# Reshaping an antibody interface with a DsrE/DsrF/DrsH-like protein

The antibody Fv studied here covers a patch of helices and adjoining loops on a DsrE/DsrF/DrsH-like family protein from Alicyclobacillaceae. The surface mixes hydrophobic side chains with glutamines and charged residues. Nothing here is measured experimentally: all structures and binding effects are computational predictions.

Target sequence: MESEVLTLKLKKVVYFVARSENVPHVLQEALFRSPTQNVTIFFDLDGARALDEHYARLISQEKKINLFQLLQQARDAGIEMFVCQMNVMESCQIHCLDGIASAGVVTFLEYSYEADAIFSY

Starting antibody: VH: EVQLQESGPSLVKPSQTLSLTCSVTGDSVTRNRRSWIRKFPGNKLEYMGYIDPKGSTEYHPSLKSRISITRDTSKNQYYLQLNSVTTEDTATYYCASLRNIVWGAGTTVTVSS VL: DIVLTQSPATLSVTPGDSVSLSCRASQSVLQGLHWYQQKSHESPRLLIKYADTLESGIPSRFSGSGSGTDFTLSINSVETEDFGMYFCQQSYSNLLTFGGGTKLEIK

The two are predicted to dock like this:
Amino acid sequence: MESEVLTLKLKKVVYFVARSENVPHVLQEALFRSPTQNVTIFFDLDGARALDEHYARLISQEKKINLFQLLQQARDAGIEMFVCQMNVMESCQIHCLDGIASAGVVTFLEYSYEADAIFSY
Amino acid sequence: EVQLQESGPSLVKPSQTLSLTCSVTGDSVTRNRRSWIRKFPGNKLEYMGYIDPKGSTEYHPSLKSRISITRDTSKNQYYLQLNSVTTEDTATYYCASLRNIVWGAGTTVTVSS
Amino acid sequence: DIVLTQSPATLSVTPGDSVSLSCRASQSVLQGLHWYQQKSHESPRLLIKYADTLESGIPSRFSGSGSGTDFTLSINSVETEDFGMYFCQQSYSNLLTFGGGTKLEIK
């Protein structure tokens, strides 16, 4: 009885990123949380453009960071990342890093329903 | 500073199972993807596979039928098991992590009668 | 599998020469291409990450360039400690692959 009550529960945190300028900050914060929290990121609207090679390079130059490294670090840290399939995002489908899956609004709502915190950027 | 160190036998007979351990210090074994890589005589490198933070694995297709990568979080270690070895499995084996691109010192395993 | 083809297989130079090593990918790996040095009896040492970013502690005579399928490692004024094997590696896919290596040797 008592052993069944002692199950550890990680907080579930969901990020919704709609503006590409916020993607570096969201990745950095998600990486900070990932050792102790179950983090998921949804890239939608302009936020999905940060997954395109050209715009990722521009963002990296402007923010003086390496966005490709942050994305690969997040993948390797086990952060689940989704790009929303309701957008016309031809560049992402062609150039997306392995480990970023396509998802629709239903998937976002399912993760959000179970989340302990949701952040919108 | 993250450090990785391989341990295990240096000699394994054909048809046996090769078992290696990677001890992780300076980081939790679950914090990042943990990999096994081998270098054959002649300097060819092969990525054998990985275990990710959630415990999921993916293996090189040529090894998929006989490889297993597991971990023990209480010991902060992860493991390679390669079944049914042949002399073609003679190599230097490295544990590696993609985060910070860290490699162990390597351990040479010879498969011979 | 993403195949990485390194050329030349062997490069013989005199210390002080400047050299370039090539790595070609069979498909785009974006900037997910890394360069390693391996000397005899040592672990691989990361030199350049993400095509063009110098790893901390690596001498500035090393540099990387390229994107997509064509990548170059450059060594400006080779020093005697630079001789050894050089490998490229892609991290674009979940299953990593390595190039066959270039041996840098003294002429």

The prefixes H: and L: mark heavy- and light-chain residues, and unprefixed residues belong to the target. Numbering is sequential along each chain rather than by an antibody scheme.

## Arginine in place of L:Gly32, alanine in place of L:Ser93

Relative to the starting design, this variant is predicted to bind far worse. L:Gly32 in CDR-L1 originally grazes Gln72, while L:Ser93 in CDR-L3 brushes Arg75 and Asp98. Arginine may not fit where glycine sits, but the variant has no reliable pose in which to check this.

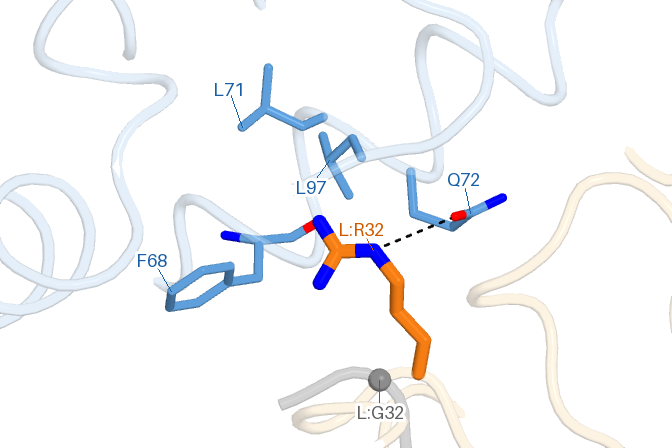
Arginine (orange) in place of L:Gly32 (gray), with target residues Phe68, Leu71, Gln72 and Leu97 in blue. Only one of the repeated predictions is pictured each time, with dashes for its possible hydrogen bonds; the discussion ignores those that don't recur across predictions.

## Glycine in place of H:Arg33, leucine in place of H:Arg99

The computed result for this pair is much weaker binding. In the starting design, H:Arg33 of CDR-H1 holds Asp76 through packing, a backbone hydrogen bond and a salt bridge, whereas H:Arg99 of CDR-H3 only skims it. No dependable pose emerges, but losing the salt bridge is a plausible cost.

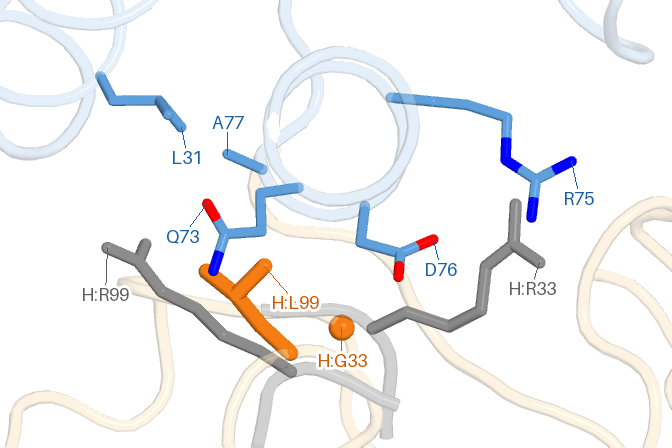
Leucine in place of H:Arg99 and glycine in place of H:Arg33, with Gln73, Arg75 and Asp76.

## Isoleucine in place of L:Gln31, asparagine in place of L:Lys49

With these mutations, predicted binding gets far worse. L:Gln31 only brushes Phe68 beforehand, and the framework residue L:Lys49 has no steady target contact. Such sparse contacts do not explain the loss.

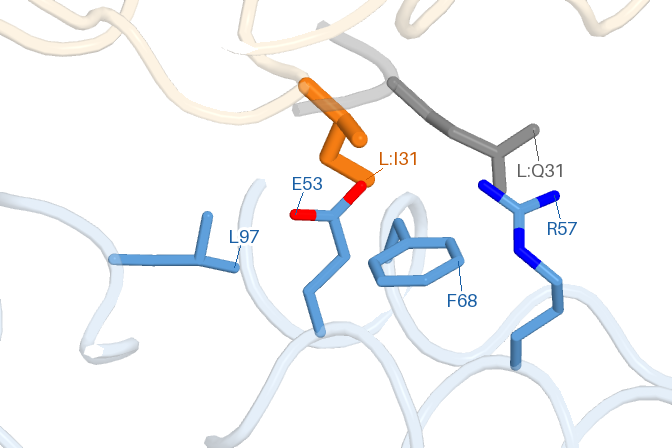
Isoleucine in place of L:Gln31, with Glu53, Arg57 and Phe68.

## Glutamine in place of H:Asn32, valine in place of H:Lys54 and L:Thr53, isoleucine in place of H:Arg99

Against the starting design, this variant ranks far lower for predicted binding and cannot be placed confidently. The original residues touch lightly: H:Asn32 and H:Arg99 at Asp76, H:Lys54 around Glu80, and L:Thr53 at Asn66. Removing positive charge near acidic residues might contribute, but no mutation can be singled out.

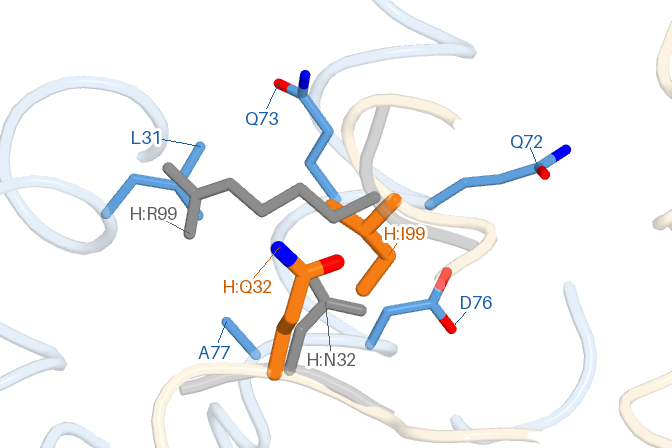
Isoleucine in place of H:Arg99 and glutamine in place of H:Asn32, laid onto the earlier pose with Gln72, Gln73 and Asp76.

## Serine in place of L:Gly32, tyrosine in place of L:Asn94

This pair is expected to be very detrimental to binding. L:Asn94 in CDR-L3 originally makes a backbone hydrogen bond with Asp98. A bulky ring could disturb that arrangement, or serine could crowd the space beside Gln72. The variant's pose is too uncertain to tell.

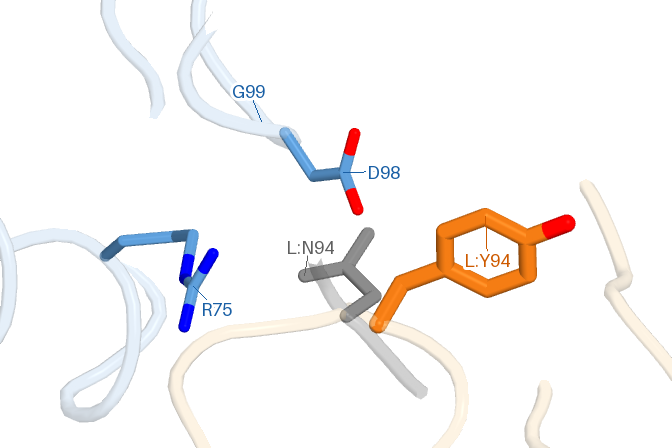
Tyrosine in place of L:Asn94, with Arg75, Asp98 and Gly99.

## Methionine in place of H:Arg33, serine in place of L:Gly32

Compared with the starting design, this variant is predicted to bind far worse, and its pose is unresolved. Methionine keeps much of arginine's length but cannot form the salt bridge to Asp76. The serine near Gln72 also recurs, so either mutation could be responsible.

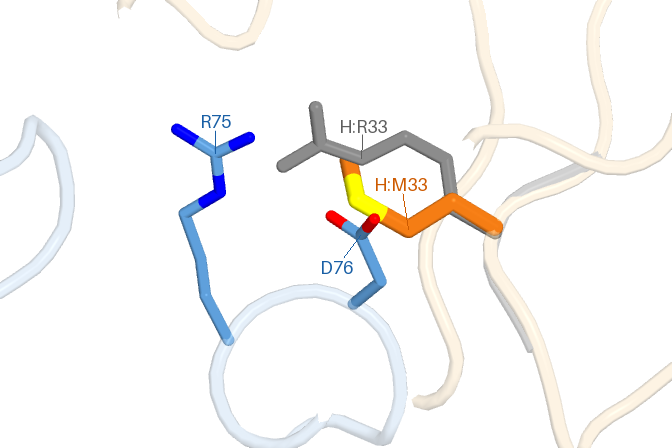
Methionine in place of H:Arg33, laid onto the earlier pose with Arg75 and Asp76.

## Alanine in place of H:Pro53, valine in place of L:Tyr92

Computed binding is much weaker for this pair, with no trustworthy pose. H:Pro53 in CDR-H2 originally rests on Ala77 and Gly78. L:Tyr92 lies against Leu97 and hydrogen-bonds to the Cys96 backbone, while its own backbone bonds to Arg75. The smaller replacements may give up packing, and valine lacks the hydroxyl.

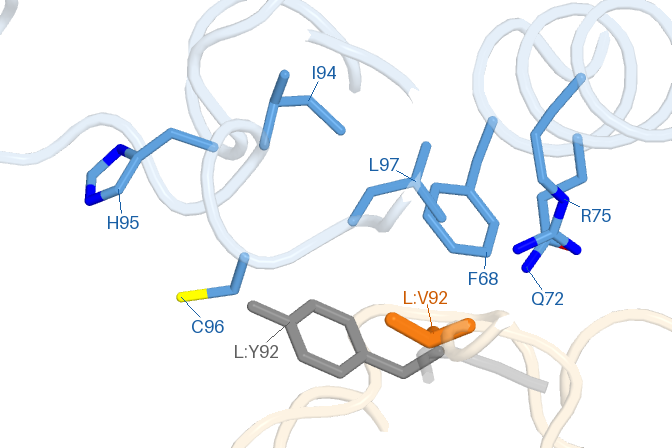
Valine in place of L:Tyr92, with Phe68, Arg75, Cys96 and Leu97.

## Tyrosine in place of H:Arg31 and L:Thr53, tryptophan in place of L:Gln31, isoleucine in place of L:Ser93

Here, modelled binding gets far worse. H:Arg31 originally leans on Pro35, while the light-chain residues make only glancing contacts. The added bulk may crowd the interface, although no reliable pose confirms it.

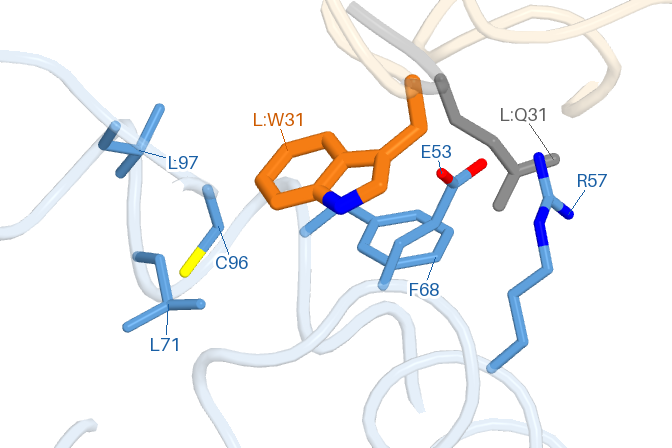
Tryptophan in place of L:Gln31, with Glu53, Arg57 and Phe68.

## Asparagine in place of H:Arg33, glycine in place of L:Leu30, aspartate in place of L:Gln31, arginine in place of L:Ser93

Against the starting design, still the best design so far, this variant ranks far lower for predicted binding. Its new contacts are uncertain. Asparagine cannot keep the charge pairing with Asp76, and glycine removes the side chain that covers Glu53, Phe68 and His95, so both are plausible costs.

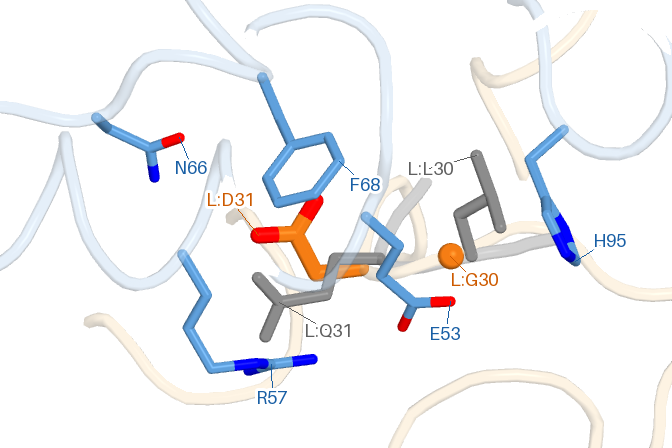
Aspartate in place of L:Gln31 and glycine in place of L:Leu30, laid onto the earlier pose with Glu53, Phe68 and His95.

## Valine in place of H:Asn32, tryptophan in place of L:Leu30

This pair is expected to be very beneficial for binding, and both mutations are carried forward. Like the leucine, L:Trp30 lies against Glu53 and Phe68, but it also reaches Leu51, Asp52 and Leu97 and hydrogen-bonds to the His95 backbone. Nearby, L:Ser28 gains a hydrogen bond to Glu53, and L:Tyr92 meets Phe68.

H:Val32 only grazes Asp76 and Ala77. The indole, a broad ring with its own hydrogen-bond donor, therefore seems the likelier contributor, though it is not tested alone.

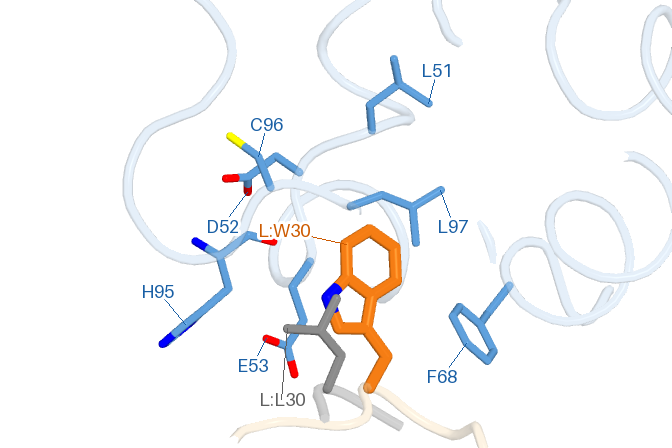
Tryptophan in place of L:Leu30, with Leu51, Asp52, Glu53, Phe68 and His95.

## Valine in place of H:Arg99, glycine in place of L:Ser28

The computed result is tighter binding, and both mutations are kept. In the preceding design, H:Arg99 forms a salt bridge with Asp76 but also sits near the positive Arg75. Valine keeps the packing against Gln72 and Asp76 and adds Gln73, while H:Arg33 settles against Arg75. Glycine gives up the hydrogen bond to Glu53. Better packing and less repulsion may outweigh the lost polar contacts.

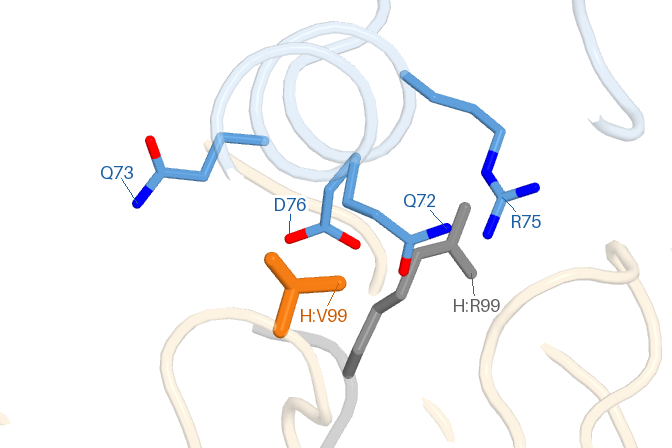
Valine in place of H:Arg99, with Gln72, Gln73, Arg75 and Asp76.

## Histidine in place of L:Gln31, isoleucine in place of L:Tyr92

With this pair, predicted binding stays about where it is, and neither mutation is kept. Unlike the loosely engaged glutamine, histidine hydrogen-bonds to Glu53 and Arg57 and rests on Phe68. Isoleucine gains a backbone bond with Asp98 but loses tyrosine's Phe68 contact and its bonds to the His95 and Cys96 backbones. L:Trp30 also loses some packing, so gains and losses may cancel.

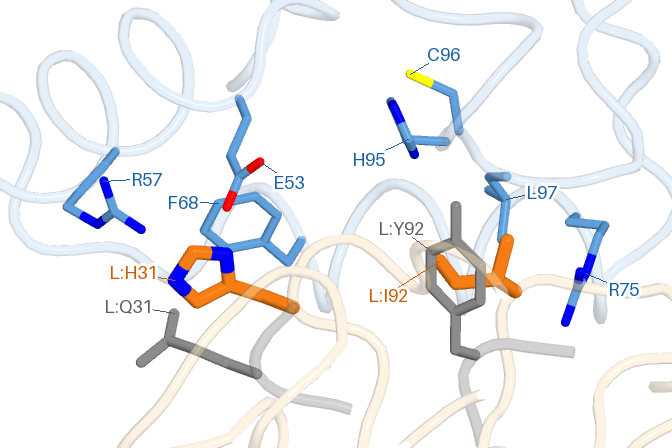
Isoleucine in place of L:Tyr92 and histidine in place of L:Gln31, with Glu53, Arg57, Phe68 and Cys96.

## Methionine in place of H:Leu98, tyrosine in place of H:Val99, serine in place of L:Gly28, phenylalanine in place of L:Tyr92

Benchmarked against the best design so far, this variant ranks higher for predicted binding, and all four mutations go forward. H:Met98 makes a backbone hydrogen bond to Gln72, where leucine has no steady contact. H:Tyr99 gives up valine's Gln72 contact but extends to target residues Leu31 and Ala77, and its backbone bonds to Gln73.

The restored L:Ser28 bonds to Glu53 again. L:Phe92 loses the hydroxyl's hydrogen bonds but nestles among Phe68, His95, Cys96 and Leu97. Broader aromatic packing may help, although the credit cannot be divided.

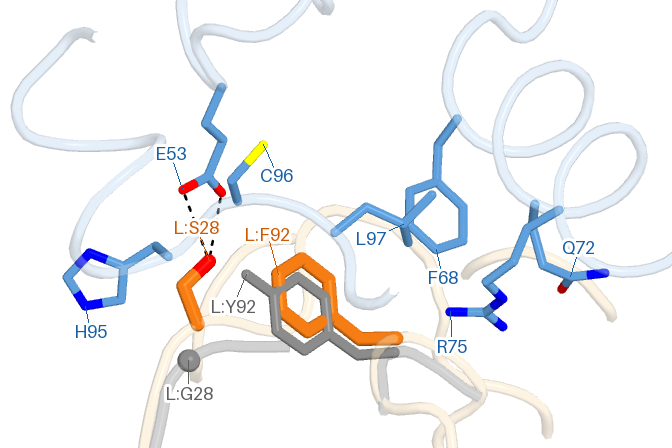
Phenylalanine in place of L:Tyr92 and serine in place of L:Gly28, with Glu53, Phe68, His95 and Leu97.

## Glutamate in place of H:Val32, arginine in place of H:Lys54, lysine in place of L:Phe92, threonine in place of L:Ser93

This set is expected to be about neutral for binding and is not kept. H:Glu32 remains peripheral, while H:Arg54 retains the lysine's salt bridge to Glu80 and adds hydrogen bonds to Asn38 and Gly78. L:Lys92 preserves much of the ring's packing but loses Leu97. L:Thr93 presses on Asp98, and H:Tyr99 loses its packing against Asp76. Extra hydrogen bonds need not improve predicted affinity, perhaps because polar groups must shed water to form them.

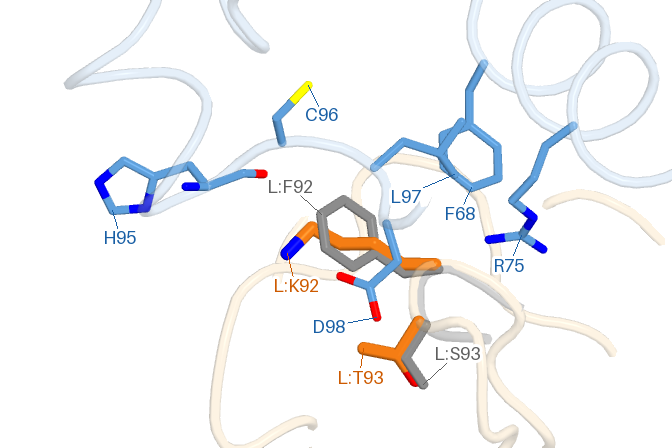
Lysine in place of L:Phe92 and threonine in place of L:Ser93, with Phe68, His95, Leu97 and Asp98.

## Tyrosine in place of H:Pro53, glutamate in place of H:Asn100, phenylalanine in place of L:Trp30, asparagine in place of L:Tyr50

Relative to the best design so far, this variant is predicted to bind worse, and it is set aside. L:Phe30 misses Leu51 and Ala56 and cannot donate tryptophan's hydrogen bond. In CDR-L2, L:Asn50 touches Asn66 and Gln69 but loses tyrosine's hold on Phe68 and Gln72. H:Tyr53 loses Ala77, and H:Glu100 loses a faint contact with Gln73. Thinner packing at several sites plausibly explains the decline.

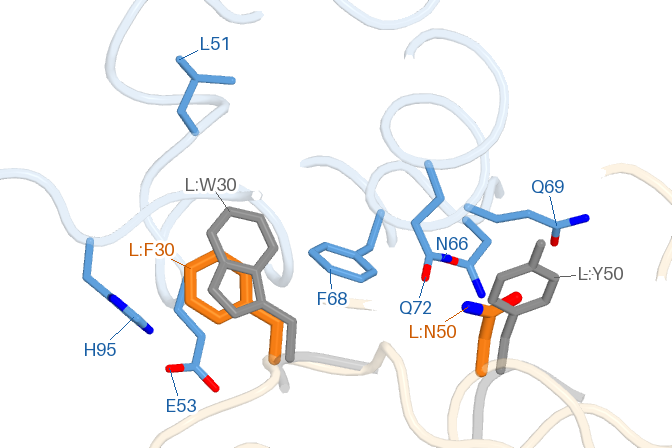
Phenylalanine in place of L:Trp30 and asparagine in place of L:Tyr50, with Leu51, Phe68, Gln72 and His95.

## Asparagine in place of H:Met98, isoleucine in place of L:Trp30, tyrosine in place of L:Phe92, phenylalanine in place of L:Asn94

Computed binding is weaker, so these mutations are dropped. L:Ile30 retains only Glu53 and Phe68, H:Asn98 loses the backbone bond to Gln72, and L:Phe94 merely brushes Asp98. L:Tyr92 bonds to the His95 and Asp98 backbones instead of Arg75. The pose also shifts, giving H:Arg33 a salt bridge with Asp98, which makes the cause harder to locate.

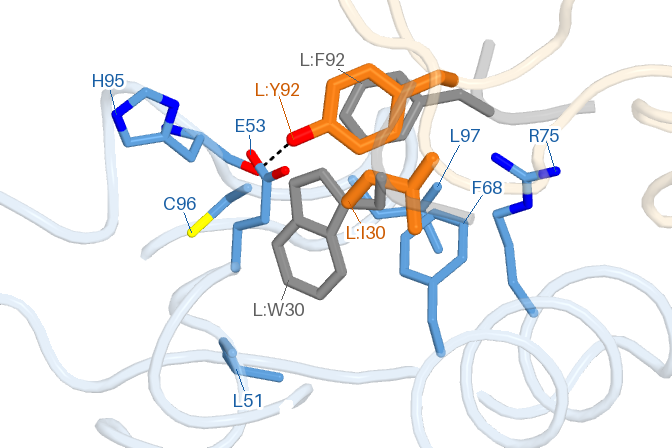
Tyrosine in place of L:Phe92 and isoleucine in place of L:Trp30, with Glu53, Phe68, His95 and Leu97.

## The resulting design and what the target favors

The best design overall carries H:Val32, H:Met98, H:Tyr99, L:Trp30 and L:Phe92. It is predicted to bind far better than the start, with a confidently modelled interface.

Final antibody: VH: EVQLQESGPSLVKPSQTLSLTCSVTGDSVTRVRRSWIRKFPGNKLEYMGYIDPKGSTEYHPSLKSRISITRDTSKNQYYLQLNSVTTEDTATYYCASMYNIVWGAGTTVTVSS VL: DIVLTQSPATLSVTPGDSVSLSCRASQSVWQGLHWYQQKSHESPRLLIKYADTLESGIPSRFSGSGSGTDFTLSINSVETEDFGMYFCQQSFSNLLTFGGGTKLEIK

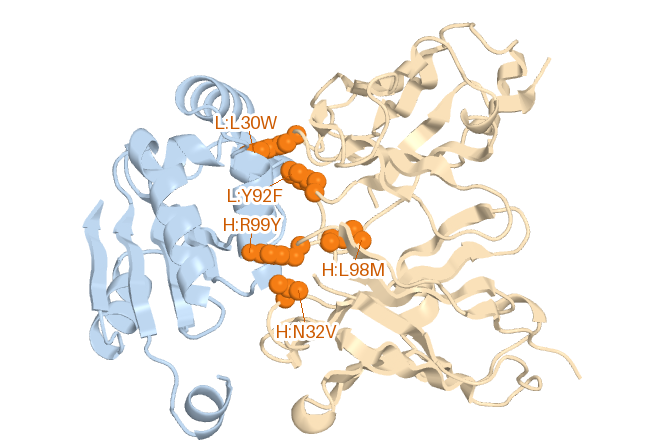
The final complex, with the target pale blue, the binder pale orange and side chains that differ from the start as orange spheres.

In the light chain, the predictions favor aromatic side chains around Phe68. L:Trp30 offers both breadth and a hydrogen bond to the His95 backbone, and L:Tyr50 packs against Gln69 while bonding to Gln72. L:Phe92 covers the stretch from His95 to Leu97, although isoleucine and lysine there each appear in neutral combinations. L:Ser28, L:Ser91 and L:Asn94 add polar links to Glu53, Gln72 and Asp98, respectively.

In the heavy chain, they favor positive charges at H:Arg33 and H:Lys54, facing Asp76 and Glu80, with compact H:Pro53 against Ala77 and Gly78. The helix around Gln72 and Gln73 appears to suit backbone hydrogen bonds and uncharged packing, supplied here by H:Met98 and H:Tyr99.

The predictions disfavor variants that replace H:Arg33, H:Pro53 or L:Asn94, enlarge L:Gly32, or shrink L:Trp30 or L:Tyr50. Because every variant combines mutations, each of these preferences remains an inference.